The target is a predicted nucleic acid-binding protein containing a PIN domain, from Desulfallaceae.

Target sequence: MDSGAVFALLCRSDKNHAPALAGLRKLQKQRALPVLTNYLLAETHALLSARLGPDAARMWVRHNIWPVERATEEDEKRAREILLSGRGGDCTFTDAVSFAVMERLGVDTAFTFDENFARYGFNTAETV

Starting binder, a 63-residue minibinder: QKYKISEKDMDLFTKYFQLRNRGRLKGDKKTVKFAIKKIKKLMKKNGIDMPFDDFVYMFALQN

This is the structural model for those sequences.
């Protein structure tokens, strides 16, 4: 689950709000468990703080129920390789860390609206 | 939202949902069962009568 998907779930006026709700409901019916990285946790807090204010960002962090996978040193080395090779396209470093963690865990599906995940070779929740 | 839940009980819900989800990742069925039992007890205490899976969804949306 990436920061844009979290924002879409929380912001009713966002164009991706309805698709994000539908995607999360679909994951619930499939009994799929969303997972974040520690990089995504930090990026999501910063995005929510900027767009919805610091109180909303703090409440999200306080009550987040989804597991947070800590990126390893090897994940970060792999993420750097992904970023510098261009295999992630113009992905951010946070995206590259997510790709590395997903490779390590054998996760093939991402909950995201970012097409860089599909370009890298993952299924996206909105297409499942 | 529809329910007035104290911050203490919100923190307890969060704790047990996190425990349930960690148990699911590890395949720890005993931990998952324990966490669900605690969540259902908290739901009853707070007058929440919706199905468990629907409440997980609503809580995740911070409603």
């Amino acid at each position: 689950m990436d920061s844009g998907a979290v924002f879409a779930l929380l912001c009713r006026s966002d164009k991706n709000h309805a698709p994000a709700l539908a995607g999360l409901r679909k994951l619930q019916k499939q009994r799929a468990l969303p997972v974040l990285t520690n990089y995504l946790l930090a990026e999501t807090h910063a995005l929510l703080s900027a767009r919805l204010g610091p109180d909303a960002a703090r409440m999200w962090v306080r009550h987040n129920i989804w597991p947070v996978e800590r990126a390893t040193e090897e994940d970060e080395k792999r993420a750097r390789e992904i970023l510098l090779s261009g295999r992630g396209g113009d992905c951010t470093f946070t995206d590259a860390v997510s790709f590395a963690v997903m490779e390590r865990l054998g996760v093939d599906t991402a909950f995201t609206f970012d097409e860089n995940f599909a370009r890298y070779g993952f299924n996206t929740a909105e297409t499942v | 939202q529809k329910y007035k839940i104290s911050e203490k009980d919100m923190d307890l819900f969060t704790k047990y949902f996190q425990l349930r989800n960690r148990g699911r990742l590890k395949g720890d069925k005993k931990t998952v069962k324990f966490a669900i039992k605690k969540i259902k007890k908290l739901m009853k205490k707070n007058g929440i009568d919706m199905p468990f899976d629907d409440f997980v969804y609503m809580f995740a949306l911070q409603n």

Both the structures and the binding outcomes below are computed from predicted models; nothing here is measured in a lab.

### Step 1: N21K

Q: Asn21 sits on the binder's helix 1. It packs against the target's Leu33 and Pro67, and its side chain hydrogen-bonds to the backbone of the target's Ile65. Should N21K be avoided?

A: Yes, predicted binding drops sharply, and the working design stays as it is. The model no longer settles on a reliable placement, so there are no new contacts to read. A likely reason is that lysine puts a longer, charged side chain where a small polar one fits beside nonpolar neighbors.

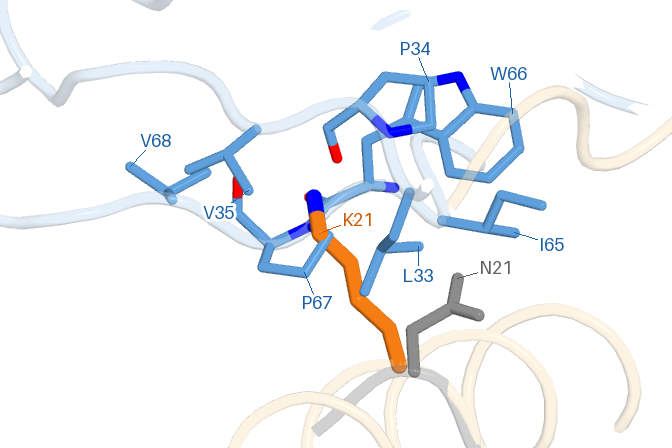
Close-up of N21K laid onto the earlier design's pose, with the old side chain gray, the new one orange and target residues including Leu33, Ile65 and Pro67 blue. Only one of the repeated predictions is pictured each time, with dashes for its possible hydrogen bonds; the text goes by what most predictions agree on, which may be fewer bonds.

### Step 2: E7D and R24M

Q: Two helix 1 edits arrive together. The binder's Glu7 forms a salt bridge with the target's Arg62. The binder's Arg24 hydrogen-bonds through its side chain to the backbone of the target's Arg31 and packs on Leu33. Would E7D with R24M disrupt binding to the target?

A: No, predicted binding looks undisturbed, though neither edit is kept. Asp7 has only slight contact with Arg62, and Met24 loses the hydrogen bond but still covers Leu33. The binder's Thr14 also loses its hydrogen bond to the target's His63. That retained nonpolar contact at Leu33 may help explain why so little changes.

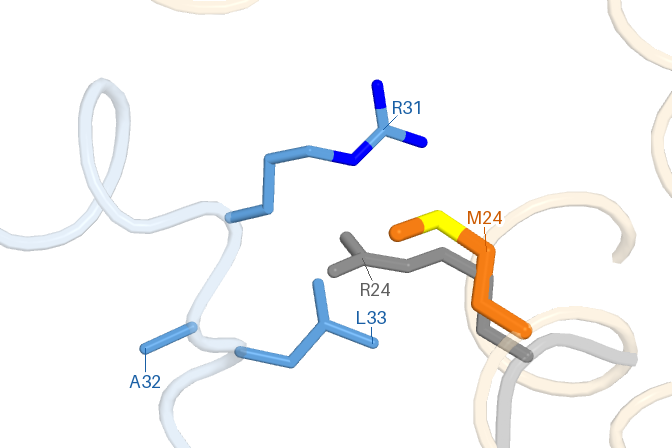
Close-up of R24M, with the target's Arg31, Ala32 and Leu33.

### Step 3: G23A

Q: Gly23, also on the binder's helix 1, has no lasting contact with the target. How does the G23A variant stack up against the working design on binding?

A: Roughly level, by prediction, so glycine stays. Ala23 doesn't reach the target either. Nearby, the binder's Asp11 gains a hydrogen bond to the target's His63 while Thr14 loses one. An extra methyl group facing away from the target probably has little to act on.

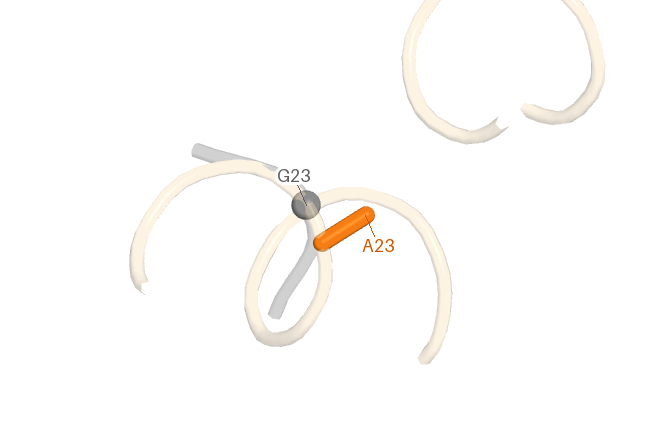
Close-up of G23A, where no target residue is close enough to be drawn.

### Step 4: Q18R

Q: The binder's Gln18, on helix 1, hydrogen-bonds through its side chain to the backbone of the target's Asn64 and packs on Ile65. Rate Q18R: helps, hurts, or neutral?

A: Helps, according to the prediction, and Arg18 joins the working design. Its side chain now hydrogen-bonds to the backbone of three target residues, Val61, Arg62 and Asn64, and still packs on Ile65. The likely advantage is arginine's longer side chain, which has more hydrogen-bonding groups to offer.

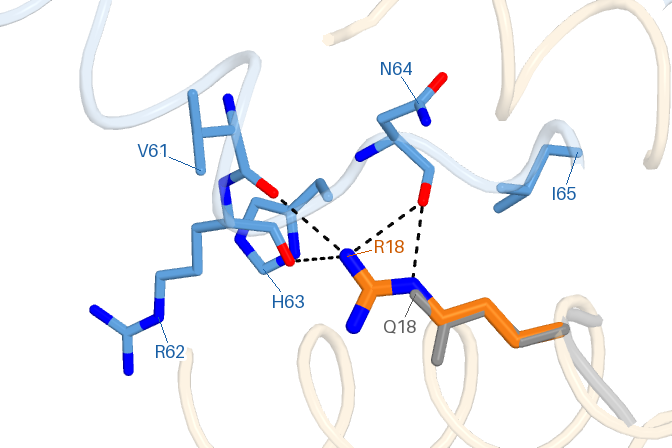
Close-up of Q18R, with the target's Val61, Arg62, His63, Asn64 and Ile65.

### Step 5: D54E

Q: Asp54 is on the binder's helix 3. In the current model it has only a marginal contact with the target's Gln28. Does D54E hurt the binder's binding?

A: No, predicted binding is essentially unchanged, and aspartate stays. Glu54 has the same marginal contact with Gln28. The edit keeps the negative charge and adds a little length, which seems to matter little here.

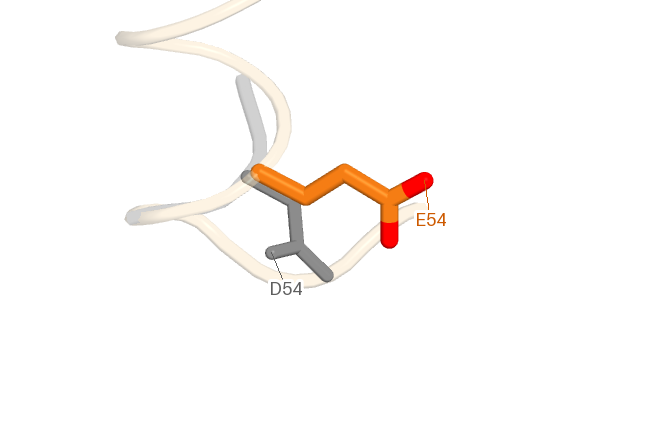
Close-up of D54E, where no target residue is close enough to be drawn.

### Step 6: Y57F

Q: The binder's Tyr57, on helix 3, packs on the target's Leu24, Arg25 and Gln28, and its side chain hydrogen-bonds to the backbone of Leu21. Suppose someone swapped in Y57F. Would that be an upgrade for binding?

A: No, more of a wash in the prediction, so tyrosine stays. Phe57 cannot make the hydrogen bond, but it packs on Leu21, Leu24, Arg25 and Gln28. The aromatic ring probably does most of the work at this position.

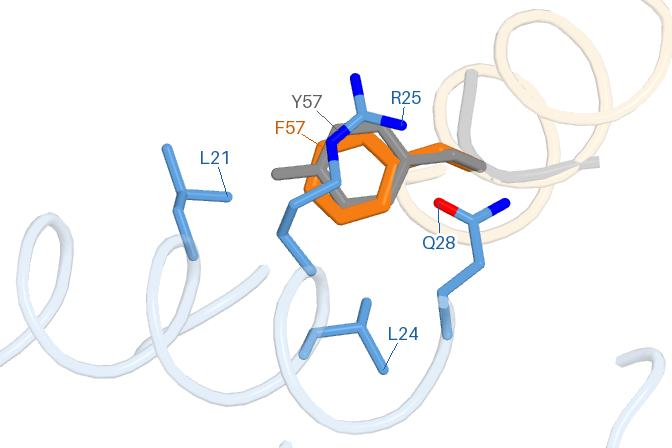
Close-up of Y57F, with the target's Leu21, Leu24, Arg25 and Gln28.

### Step 7: L61I

Q: Leu61, near the end of the binder's helix 3, packs on the target's Leu9 and Leu21. Should L61I be avoided?

A: No, it boosts predicted binding, and Ile61 is carried forward. Yet the modelled contacts shrink: Ile61 packs on Leu21 but no longer on Leu9. Both side chains are nonpolar and similar in size, and the contacts don't explain the gain.

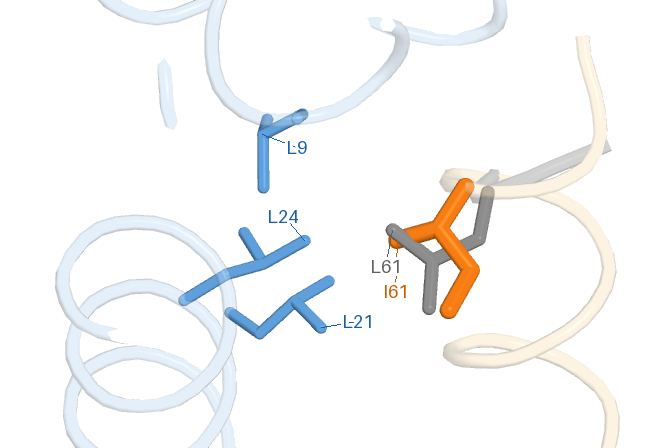
Close-up of L61I, with the target's Leu9, Leu21 and Leu24.

### Step 8: F17L and D53E

Q: The binder's Phe17, on helix 1, packs on the target's Ile65. Its Asp53, on helix 3, makes a backbone hydrogen bond to Gln28 and a salt bridge with Arg31. Would F17L with D53E disrupt binding to the target?

A: No, the pair enhances predicted binding, and both edits are carried forward. Leu17 still packs on Ile65. Glu53 keeps the backbone hydrogen bond to Gln28 and adds another to that residue, but gives up the salt bridge with Arg31. Elsewhere, the binder's Phe59 now packs on the target's His63, and the binder's Arg20 no longer sits near the like-charged Arg31. The edits came together, so the gain can't be assigned to either one.

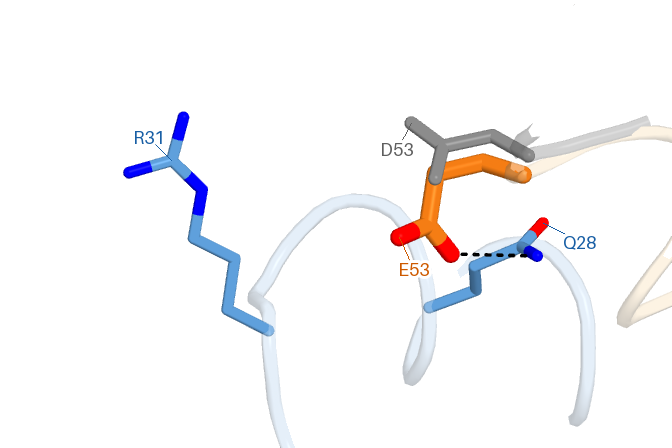
Close-up of D53E, with the target's Gln28 and Arg31.

### Step 9: L25M and D54L

Q: The binder's Leu25, on helix 1, packs on the target's Leu33 and Pro67. Asp54, on helix 3, now forms a salt bridge with Arg25. How does the variant with L25M and D54L stack up against the working design on binding?

A: Far behind it, by prediction, so neither edit is kept. No dependable placement emerges, which leaves the new contacts unknown. D54L removes a negative charge that faces the target's arginine, a plausible cost, but L25M could be just as responsible.

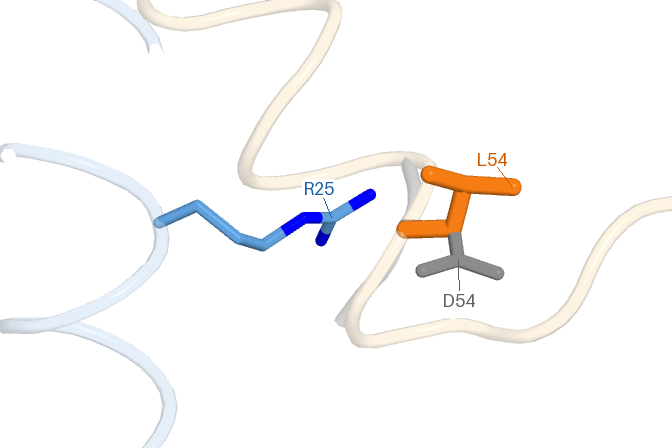
Close-up of D54L laid onto the earlier design's pose, with the target's Arg25.

### Step 10: R24P and E53D

Q: Arg24 still hydrogen-bonds to the backbone of the target's Arg31 and packs on Leu33. Glu53 makes its backbone hydrogen bond to Gln28 and a further one to the same residue. Rate R24P with E53D: helps, hurts, or neutral?

A: Hurts, in the prediction, and the working design keeps Arg24 and Glu53. Pro24 has no steady contact with the target, while Asp53 keeps only the backbone hydrogen bond to Gln28. The binder's Asn21 gains packing on Trp66, without rescuing the result. Proline fits poorly within helices, so R24P is a reasonable suspect, though the two edits aren't separated.

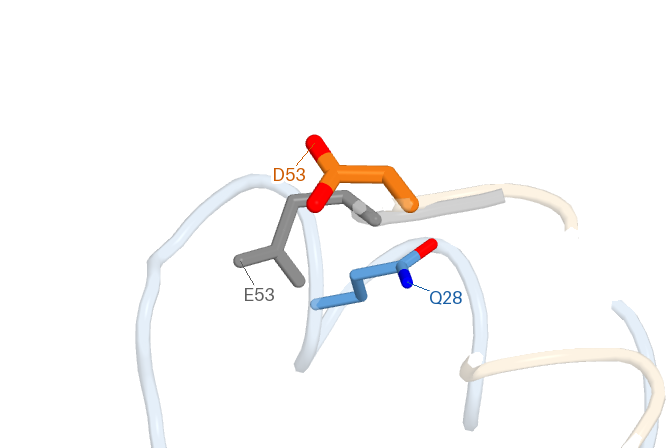
Close-up of E53D, with the target's Gln28.

### Step 11: R18V

Q: Arg18 now hydrogen-bonds to the backbone of the target's Val61, Arg62 and Asn64, and packs on Ile65. Does R18V hurt the binder's binding?

A: Yes, it hurts predicted binding, and arginine stays. Val18 still packs on Ile65 but makes none of those hydrogen bonds, and Thr14 loses its own to His63. Valine's short, nonpolar side chain can't replace arginine's polar contacts, which is the likely reason.

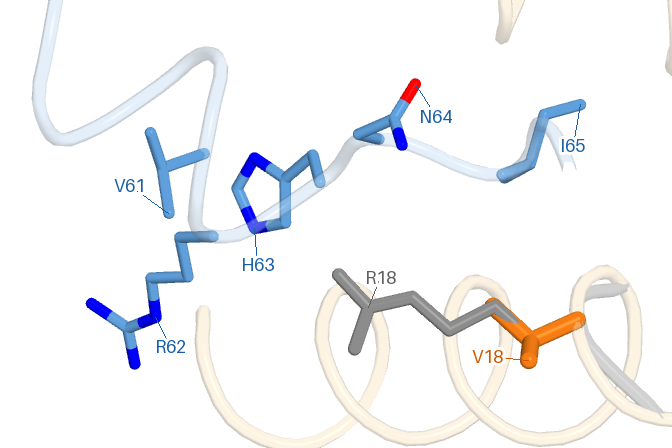
Close-up of R18V, with the target's Val61, Arg62, His63, Asn64 and Ile65.

### Step 12: L25N

Q: Leu25 packs on the target's Leu33 and Pro67. Suppose someone swapped in L25N. Would that be an upgrade for binding?

A: No, a large predicted downgrade, so leucine stays. The model again gives no trustworthy placement from which to read contacts. Putting a polar side chain against two nonpolar target residues is the probable problem.

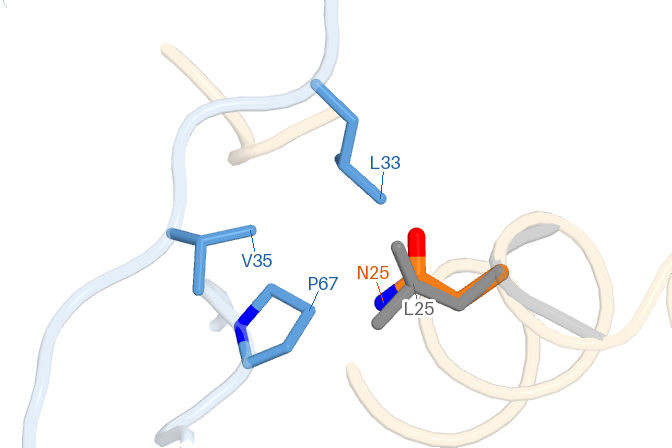
Close-up of L25N laid onto the earlier design's pose, with the target's Leu33, Val35 and Pro67.

### Step 13: M10L and D11E

Q: Two neighbors on the binder's helix 1 change at once. Met10 packs on the target's His63, and Asp11 forms a salt bridge with Arg62. Should M10L with D11E be avoided?

A: Yes, predicted binding drops, and both original residues stay. Leu10 makes only faint contact with His63, and the binder's Phe59 loses its packing there too. Glu11 keeps the salt bridge with Arg62. Weaker cover over His63 may contribute, but the pair doesn't show which edit is to blame.

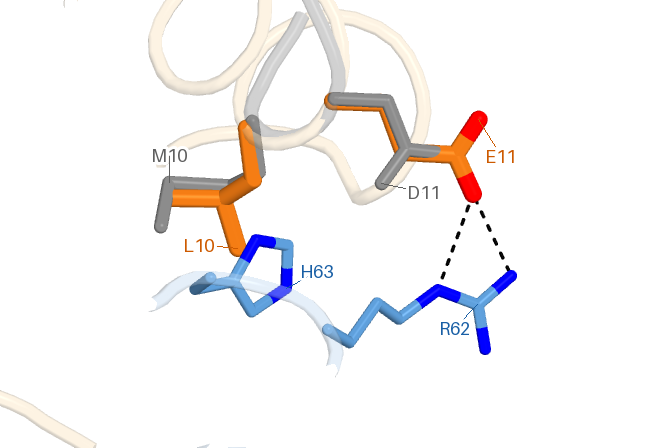
Close-up of M10L and D11E, with the target's Arg62 and His63.

### Step 14: R22F

Q: Arg22, on the binder's helix 1, has no steady contact with the target. Would R22F disrupt binding to the target?

A: No, predicted binding looks undisturbed, and arginine stays. Phe22 makes no steady contact either. A large aromatic side chain probably adds little when it finds nothing to pack against.

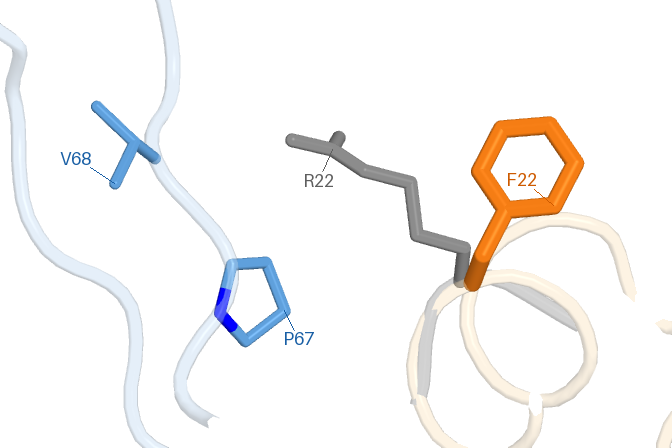
Close-up of R22F, with the target's Pro67 and Val68.

### Step 15: F59A and A60G

Q: On the binder's helix 3, Phe59 packs on the target's His63 and Ile65, and Ala60 packs on Trp66. How does the variant with F59A and A60G stack up against the working design on binding?

A: Far behind it, by prediction, so both residues stay. The model finds no convincing placement for this variant. Both edits trim nonpolar bulk from the interface, which probably weakens packing, but their separate shares are unknown.

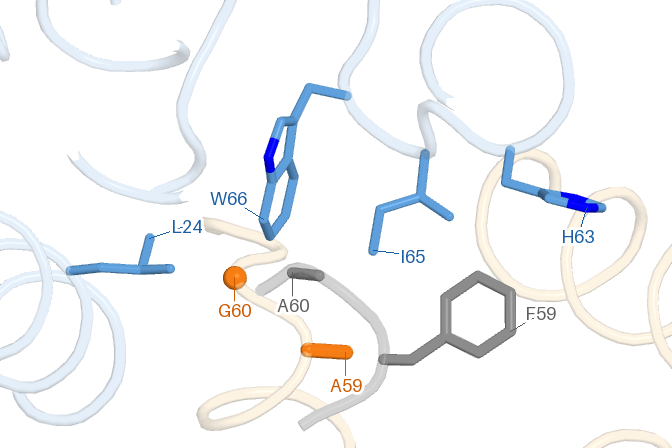
Close-up of F59A and A60G laid onto the earlier design's pose, with the target's Leu24, His63, Ile65 and Trp66.

### Step 16: R18H and R22M

Q: Arg18 has its side-chain hydrogen bonds to the target's backbone and its packing on Ile65, while Arg22 has no steady target contact. Rate R18H with R22M: helps, hurts, or neutral?

A: Hurts, the prediction says, and neither edit is kept. His18 packs on Ile65 but loses the hydrogen bonds to Val61, Arg62 and Asn64. Met22 does gain packing on Pro67, and Asn21 on Trp66, while Thr14 and Phe59 lose contacts with His63. The missing hydrogen bonds at position 18 are a likely cause, though the pairing leaves some doubt.

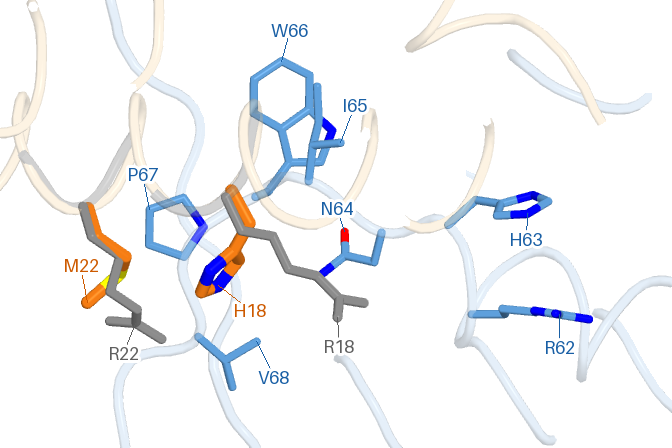
Close-up of R18H and R22M, with target residues including Arg62, Asn64, Ile65 and Pro67.

### Step 17: D54E

Q: This edit returns in a changed setting: Asp54 now forms a salt bridge with the target's Arg25. Does D54E hurt the binder's binding?

A: No, predicted binding is essentially unchanged, and aspartate stays. Glu54 forms the same salt bridge. Either acidic side chain can apparently serve beside this arginine.

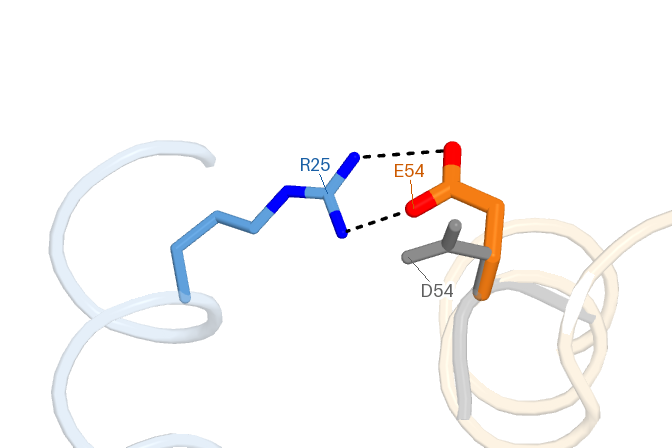
Close-up of D54E in the later working design, with the target's Arg25.

### Step 18: N21G

Q: Asn21 packs on the target's Leu33 and Pro67, and its side chain hydrogen-bonds to the backbone of Ile65. Suppose someone swapped in N21G. Would that be an upgrade for binding?

A: No, a predicted downgrade, so asparagine stays. Gly21 has only traces of contact with Leu33 and Pro67, and the hydrogen bond is gone. The binder's Leu25 also loses its packing on Pro67. With no side chain, glycine likely leaves this spot underfilled.

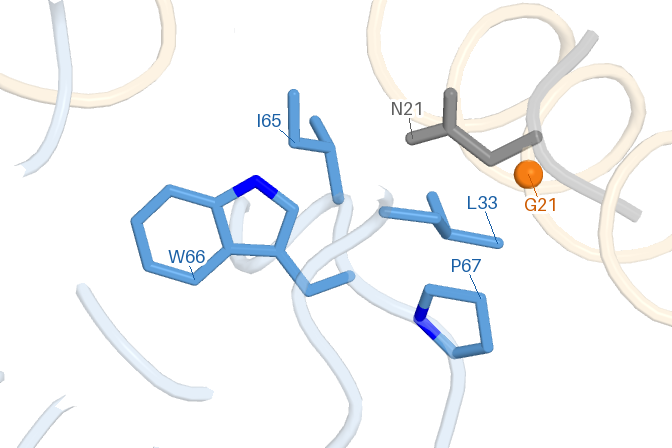
Close-up of N21G, with the target's Leu33, Ile65, Trp66 and Pro67.

### The final design

The best design overall is the working design after step 8, carrying Q18R, L61I, F17L and D53E. Its predicted binding is far better than the starting design's.

Final binder sequence: QKYKISEKDMDLFTKYLRLRNRGRLKGDKKTVKFAIKKIKKLMKKNGIDMPFEDFVYMFAIQN

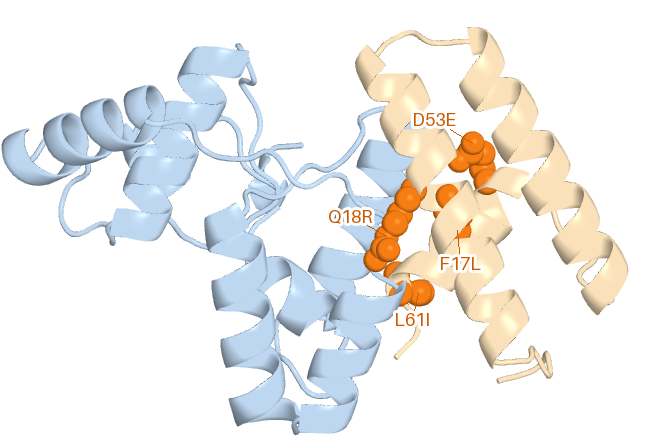
The whole final complex, with the target pale blue, the binder pale orange and the side chains that differ from the start shown as orange spheres.

### What this target wants from a binder

The predictions favor a binder that lays two helices across the site, each with its own job.

On helix 1, position 18 favors arginine, long enough to hydrogen-bond to the target's backbone around Arg62; glutamine ranks lower, as does valine, and so does histidine in a paired test. Position 21 favors asparagine: lysine and glycine both lose ground. Position 25 favors leucine against Leu33 and Pro67. Asparagine fails badly there, and methionine is doubtful because it was tried only alongside another edit. Position 24 tolerates methionine, but proline is best avoided. Keeping Met10 and Asp11 near His63 and Arg62 also looks wise, though their roles aren't separated.

On helix 3, position 57 needs an aromatic ring, and position 54 accepts either acid near Arg25. Isoleucine is preferred at 61, for reasons the contacts don't reveal. Phe59 and Ala60 are best left together, since trimming both is costly. Leu17 and Glu53 are favored as a pair.

Positions 22 and 23 offer little: edits there bring no clear gain. Above all, avoid placing polar or charged side chains against the nonpolar patch of Leu33 and Pro67 unless, like Asn21, they fit and find a hydrogen bond.